Designing a minibinder against a Citrobacter DUF6979 family protein

The target is a DUF6979 family protein from Citrobacter, possibly a single domain of it.

Target sequence: MGNYEKAALLAHRIIVDNHKDPTDAWADAIFALSDSPAVRNKVCPKVTFIALAESGFLQGVDSRASTRKVGILWKRAQEAAQYILLNPDATHDELCESLGYWDRQGSFKLIMTLSKYGVLQQPA

Starting binder, 63 residues: SEIDPDDLFYDAVEVIEKKIHVAPLSEIALDIFALAEKMFPDSLTTEEKEQLVVNTLLNWFDN

Structure prediction before any mutation:
Amino acid sequence: MGNYEKAALLAHRIIVDNHKDPTDAWADAIFALSDSPAVRNKVCPKVTFIALAESGFLQGVDSRASTRKVGILWKRAQEAAQYILLNPDATHDELCESLGYWDRQGSFKLIMTLSKYGVLQQPA
Amino acid sequence: SEIDPDDLFYDAVEVIEKKIHVAPLSEIALDIFALAEKMFPDSLTTEEKEQLVVNTLLNWFDN
Repeated sequence: MGNYEKAALLAHRIIVDNHKDPTDAWADAIFALSDSPAVRNKVCPKVTFIALAESGFLQGVDSRASTRKVGILWKRAQEAAQYILLNPDATHDELCESLGYWDRQGSFKLIMTLSKYGVLQQPA
Repeated sequence: SEIDPDDLFYDAVEVIEKKIHVAPLSEIALDIFALAEKMFPDSLTTEEKEQLVVNTLLNWFDN
């Protein structure tokens, strides 16, 4: 399990247990897991996690107004999460082929890990 | 209201993905610079915009 998958699981626990905003929870999680500036500052997995947390896709986390512009990264996170909820056994290759986008930024693996650990849910 | 610094990365992703396999990196960098010029017309120097372009590309290619 890579740093971004671990960060997503830890950040989810920080939101639920410590009531932190998703952005702050992600920062706490990724800083605890890595000293690498490149890992700490990677945009795609960060935005993916925050988009799911703010949109109601995470168990025990209420949806809220987006702190970020709704753009392609947000839309991809939502599409991937919906696909994985309907197809929980999908491989990374199956997900990429179905969405027509070959993610190499760690975002899809992060979402698949959230699903595997029972964190991913359908928004209300 | 205020432009989030990550907003340049959002627009840059579309440029990179469209061109990464068919255009030289220098063309992609110029396109991202044009986006930075649009987003920060008066708030950043040319050198600061150039640094944002470099940081954006490093963010995309670094794992």

The site spans helices and loops. It includes the target's basic Lys42, Lys46, Arg68, Lys69, Arg76 and Arg104, its nonpolar Val43, Val47, Ile72 and Leu73, and Tyr101 and Gln105. The binder faces it with helix 1, the end of helix 3 and a short tail. All structures and binding effects here are computed, not measured. Each mutant is made from and compared with the baseline, the best design so far.

1. D6P is predicted to impair binding. The binder's Asp6, in helix 1, forms salt bridges with the target's Lys46 and Arg68, and with proline the complex can no longer be modelled reliably. Proline removes the charge and restricts the backbone, and either could contribute. The starting design remains the baseline.

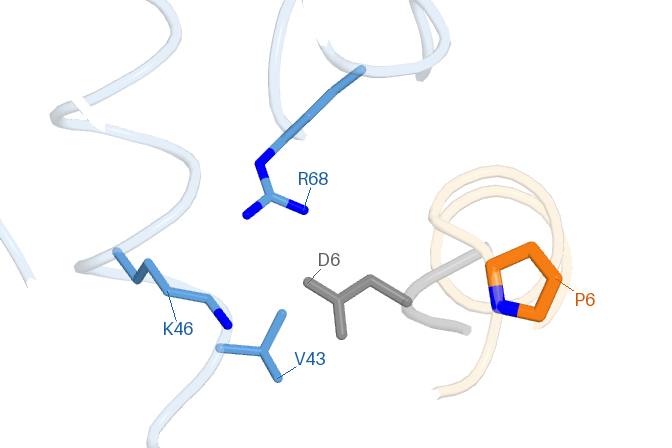
D6P laid onto the baseline pose near Val43, Lys46 and Arg68, with the old side chain gray, the new one orange and target residues blue. Throughout, dashed lines are the polar contacts of just the one model drawn; the text counts only contacts that most of the models share.

2. D62N, in the binder's tail, is also predicted to impair binding. Asp62 hydrogen-bonds through its backbone to the target's Lys42, a bond asparagine could also make, yet the mutant's placement is uncertain. That contact does not explain the result, though losing a negative charge near a lysine might. Asp62 stays.

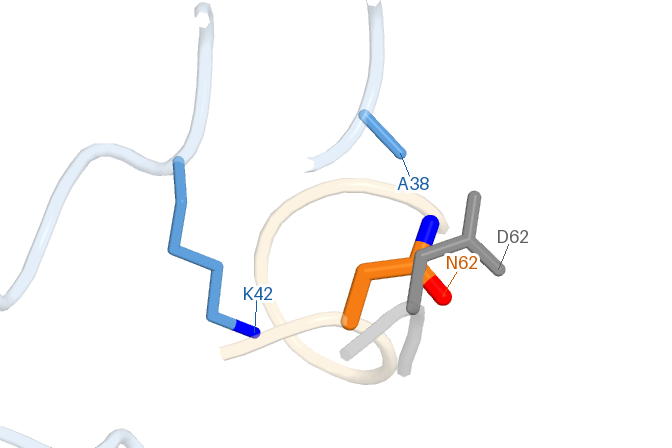
D62N laid onto the baseline pose, with the target's Ala38 and Lys42.

3. D6Y is predicted to impair binding and yields no dependable arrangement of the two chains. Tyrosine suits a helix better than proline does, but it cannot replace the salt bridges to the target's Lys46 and Arg68. Lost charge is a plausible common cause, although ring bulk may matter here too.

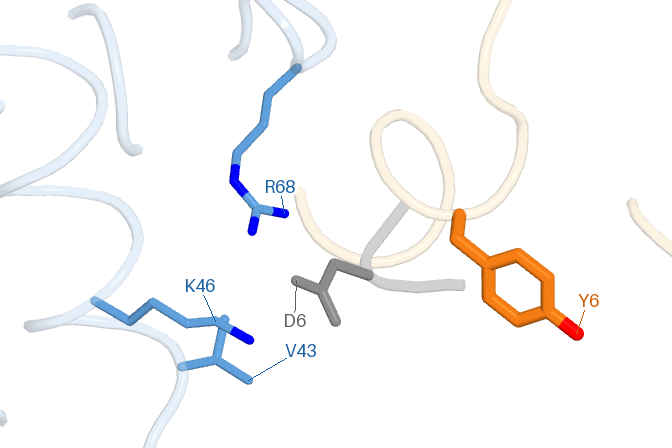
D6Y laid onto the baseline pose, with the target's Val43, Lys46 and Arg68.

4. For F9E, the prediction is impaired binding. Phe9 in the binder's helix 1 rests against the target's Val43, Cys44 and Leu73, and the glutamate mutant has no well-defined position on the target. A carboxylate is probably costly to bury against this nonpolar patch, however basic the surroundings. The baseline is unchanged.

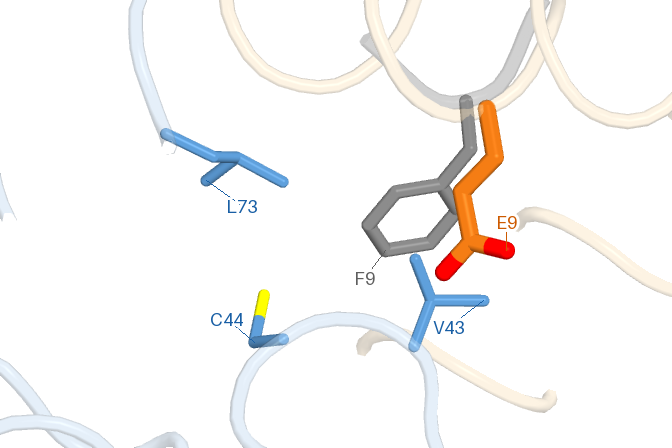
F9E laid onto the baseline pose, with the target's Val43, Cys44 and Leu73.

5. E17F is predicted to impair binding. Further along helix 1, the binder's Glu17 pairs with the target's Arg76 and both touches and hydrogen-bonds to Tyr101. Phenylalanine can supply neither polar interaction, which may be why its binding mode is unresolved. Glu17 is retained.

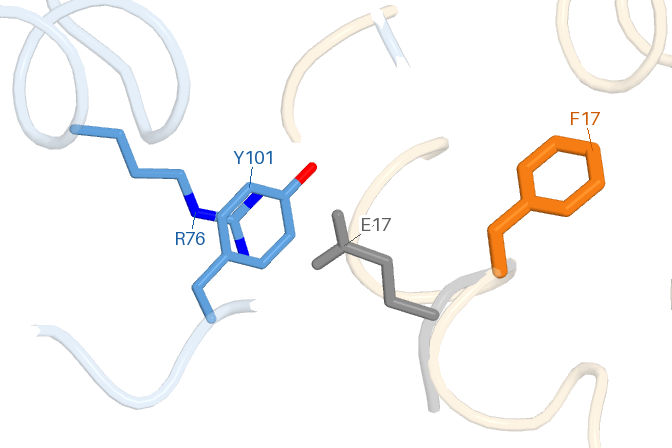
E17F laid onto the baseline pose, with the target's Arg76 and Tyr101.

6. Y10E is predicted to improve binding greatly. The binder's Tyr10 lies against the target's Val47, Lys69 and Leu73. Glutamate keeps the Leu73 contact, meets Gly71 and hydrogen-bonds to the backbone of Ile72 and Leu73. Backbone NH groups at the start of a helix lack partners within it, so the carboxylate plausibly caps this target helix. The mutant becomes the baseline.

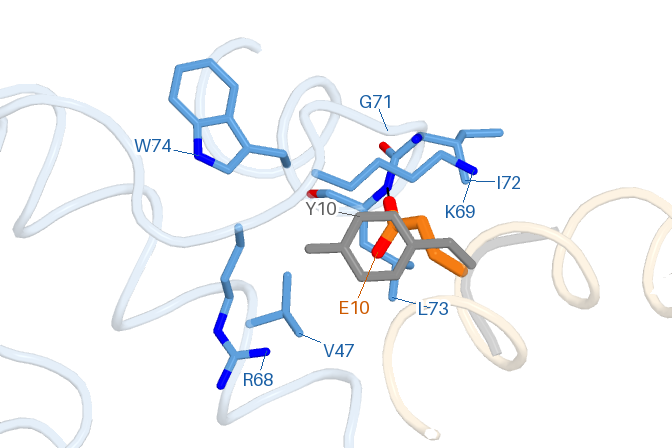
Y10E with the target's Val47, Arg68, Lys69, Gly71, Ile72, Leu73 and Trp74.

7. D6N is predicted to impair binding. Asparagine still touches the target's Val43, as Asp6 does in this baseline, but the salt bridges to Lys46 and Arg68 disappear. The binder's Trp60 also loses its backbone hydrogen bond to the target's Lys42. Since asparagine nearly matches aspartate in shape, charge is the likeliest requirement at position 6. Asp6 stays.

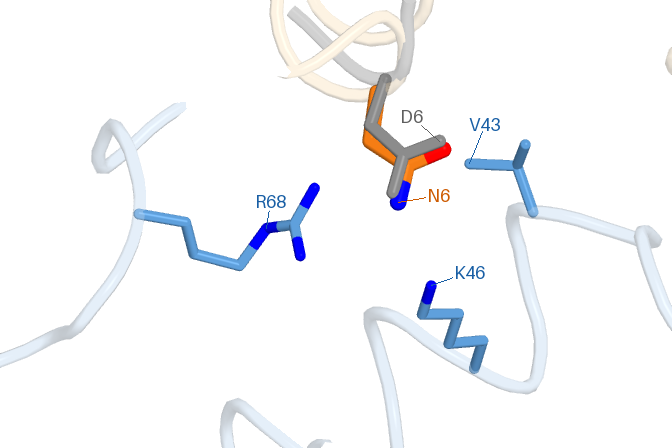
D6N with the target's Val43, Lys46 and Arg68.

8. N59D, in the binder's helix 3, is predicted to improve binding. Aspartate adds a salt bridge to the target's Lys42 while keeping Asn59's contact with that lysine and the backbone-mediated hydrogen bonds to Lys42 and Val43. It gives up the Asn41 hydrogen bond and side contact with Val43, and the binder's Trp60 loses its Lys42 bond and its packing with Gln105. The new charge pair appears to outweigh these losses, and Y10E+N59D is now the baseline.

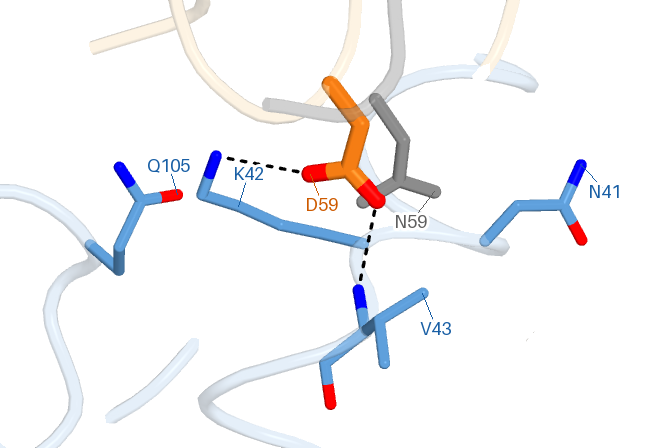
N59D with the target's Asn41, Lys42, Val43 and Gln105.

9. A large improvement in binding is predicted for P5V. Neither proline nor valine at this helix 1 position holds a persistent contact with the target, but the neighbours change. The binder's Glu2 gains a salt bridge to the target's Lys46, Ile3 meets Arg68 and Asp6 reaches Val47, while Asp4 loses its salt bridge to Arg68. Removing proline may let the start of the helix settle differently. Val5 joins the baseline.

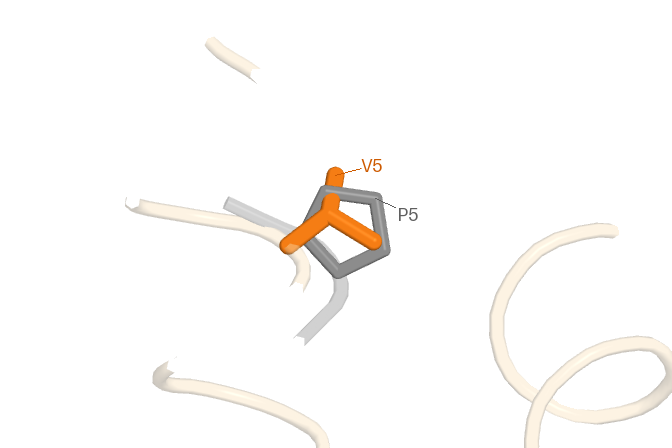
P5V, with no target residue close enough to be drawn.

10. E10F is predicted to impair binding severely, leaving the binder's placement in doubt. In the current baseline, Glu10 hydrogen-bonds to the target backbone from Gly71 through Trp74. Phenylalanine cannot make these bonds. Both aromatic residues fare much worse than glutamate here, suggesting that polar recognition of the backbone matters more than a broad nonpolar surface. Glu10 is kept.

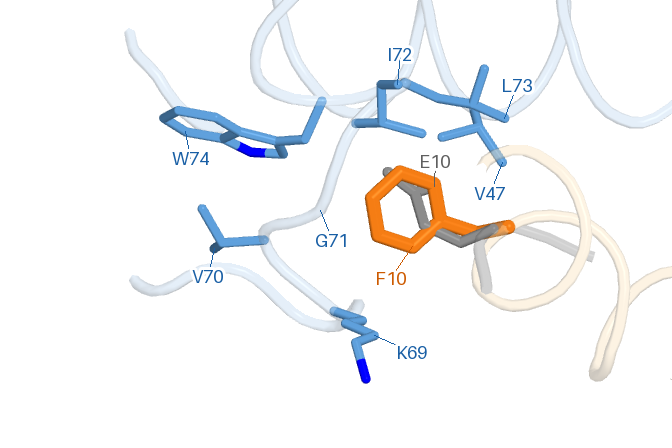
E10F laid onto the baseline pose, with the target's Val47 and Lys69 through Trp74.

11. D11E is predicted to impair binding. Both acids at this helix 1 position lie against the target's Lys69 and form a salt bridge with it. However, the binder's Asp7 loses its hydrogen bond to the Lys69 backbone, and Trp60 loses packing with the target's Gln105, which had returned in this baseline. The extra methylene may shift the local fit. Asp11 remains.

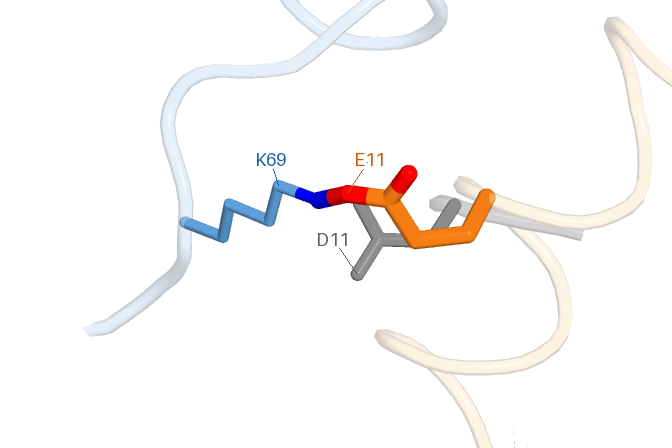
D11E with the target's Lys69.

12. F9Y is predicted to improve binding. Tyrosine keeps the ring against the target's Val43 and Leu73 but no longer touches Cys44. The binder's Asp7 gains contact with the target's Arg68, and Asp62 gains a salt bridge to Lys42. The Glu10 bond to Gly71 drops out, as does the packing of Glu17 with Tyr101 and of Trp60 with Gln105. The hydroxyl has no evident partner, so the benefit may come from a small repositioning. Tyr9 enters the baseline.

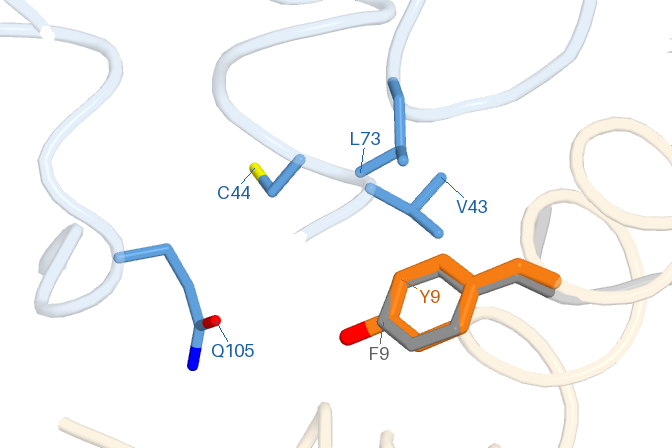
F9Y with the target's Val43, Cys44, Leu73 and Gln105.

13. With E17D, binding is predicted to be impaired. The shorter acid still pairs with the target's Arg76, but the binder's Asp7 loses its contact with Arg68 and Asp62 its salt bridge to Lys42. Reaching the arginine with less length may pull the binder out of its preferred position, and aspartate also favors helices less. Glu17 stays.

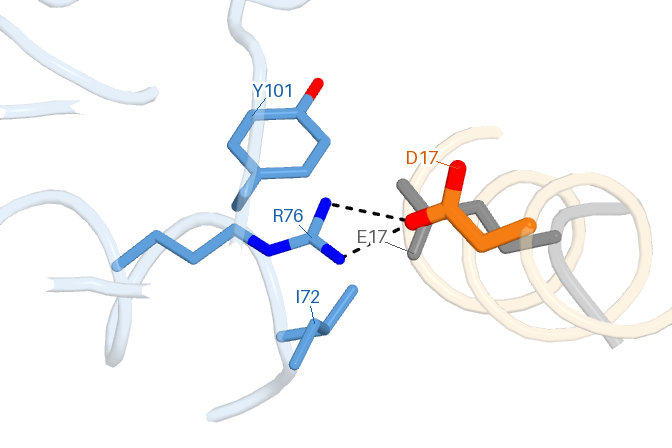
E17D with the target's Ile72, Arg76 and Tyr101.

14. E17A is predicted to impair binding greatly. Alanine removes the salt bridge to the target's Arg76, and no reliable complex emerges. Because alanine is small and suits helices, the missing acid is a likelier cause than crowding, consistent with the milder penalty for aspartate. The baseline stands.

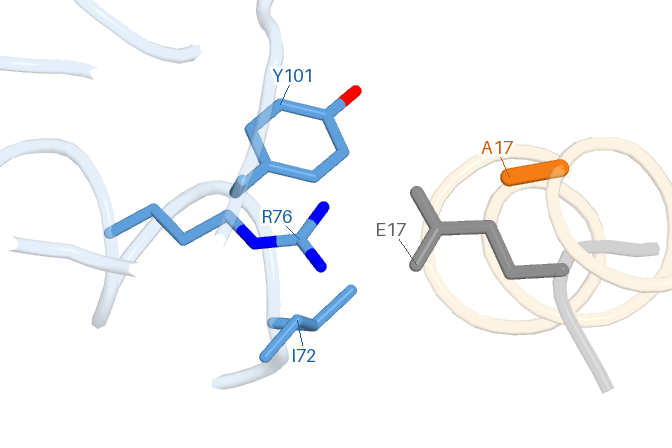
E17A laid onto the baseline pose, with the target's Ile72, Arg76 and Tyr101.

15. N63Q is predicted to leave binding about the same. The binder's terminal Asn63 touches the target's Arg104 and hydrogen-bonds to Gln105. Glutamine keeps only the Arg104 contact, while the binder's Glu17 regains contact with the target's Tyr101. The Gln105 bond seems dispensable or compensated, and Asn63 is retained.

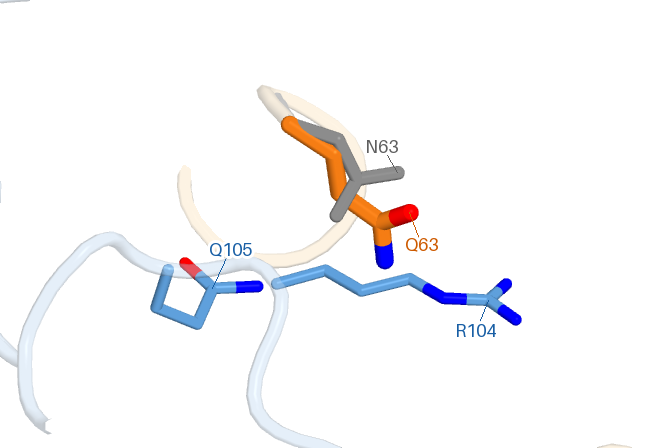
N63Q with the target's Arg104 and Gln105.

16. N63R is predicted to impair binding sharply. Arginine still touches the target's Arg104, bringing like charges together, and the Gln105 hydrogen bond is lost. Elsewhere, the binder's Ile3 meets the target's Thr67 and Asp7 leaves Arg68. Glutamine loses the same hydrogen bond without a predicted penalty, so repulsion is the more likely cause. The baseline is kept.

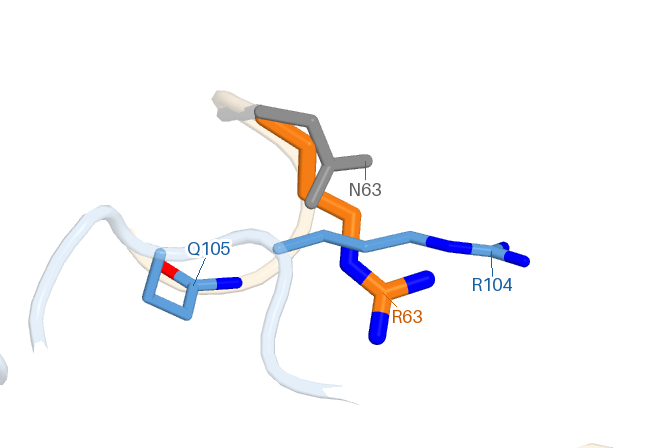
N63R with the target's Arg104 and Gln105.

The best design overall is P5V+F9Y+Y10E+N59D. It is predicted to bind far better than the starting design, with a confidently modelled interface.

Final sequence: SEIDVDDLYEDAVEVIEKKIHVAPLSEIALDIFALAEKMFPDSLTTEEKEQLVVNTLLDWFDN

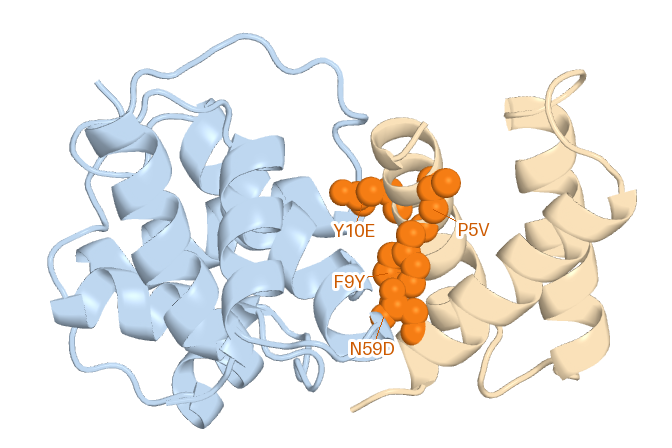
The final complex, with the target pale blue, the binder pale orange and the side chains that differ from the start as orange spheres.

Against this target, the predictions favor an acidic binder face around a small nonpolar centre. Helix 1 carries most of the interface. It does best with aspartate at 6 for the target's Lys46 and Arg68, glutamate at 10 for the backbone of Ile72 through Trp74, aspartate at 11 for Lys69 and glutamate at 17 for Arg76. Length matters as well as charge at 11 and 17. Position 9 favors an aromatic ring, preferably tyrosine, over the target's Val43 and Leu73, beside the binder's untested Val13. Position 5 favors valine over proline despite making no lasting contact.

At the other end, the predictions favor aspartates at 59 and 62 around the target's Lys42, and either neutral amide at 63. They argue against neutralizing the acids at 6, 17 and 62, placing an acid at 9 or an aromatic ring at 10, and putting a positive charge beside the target's Arg104.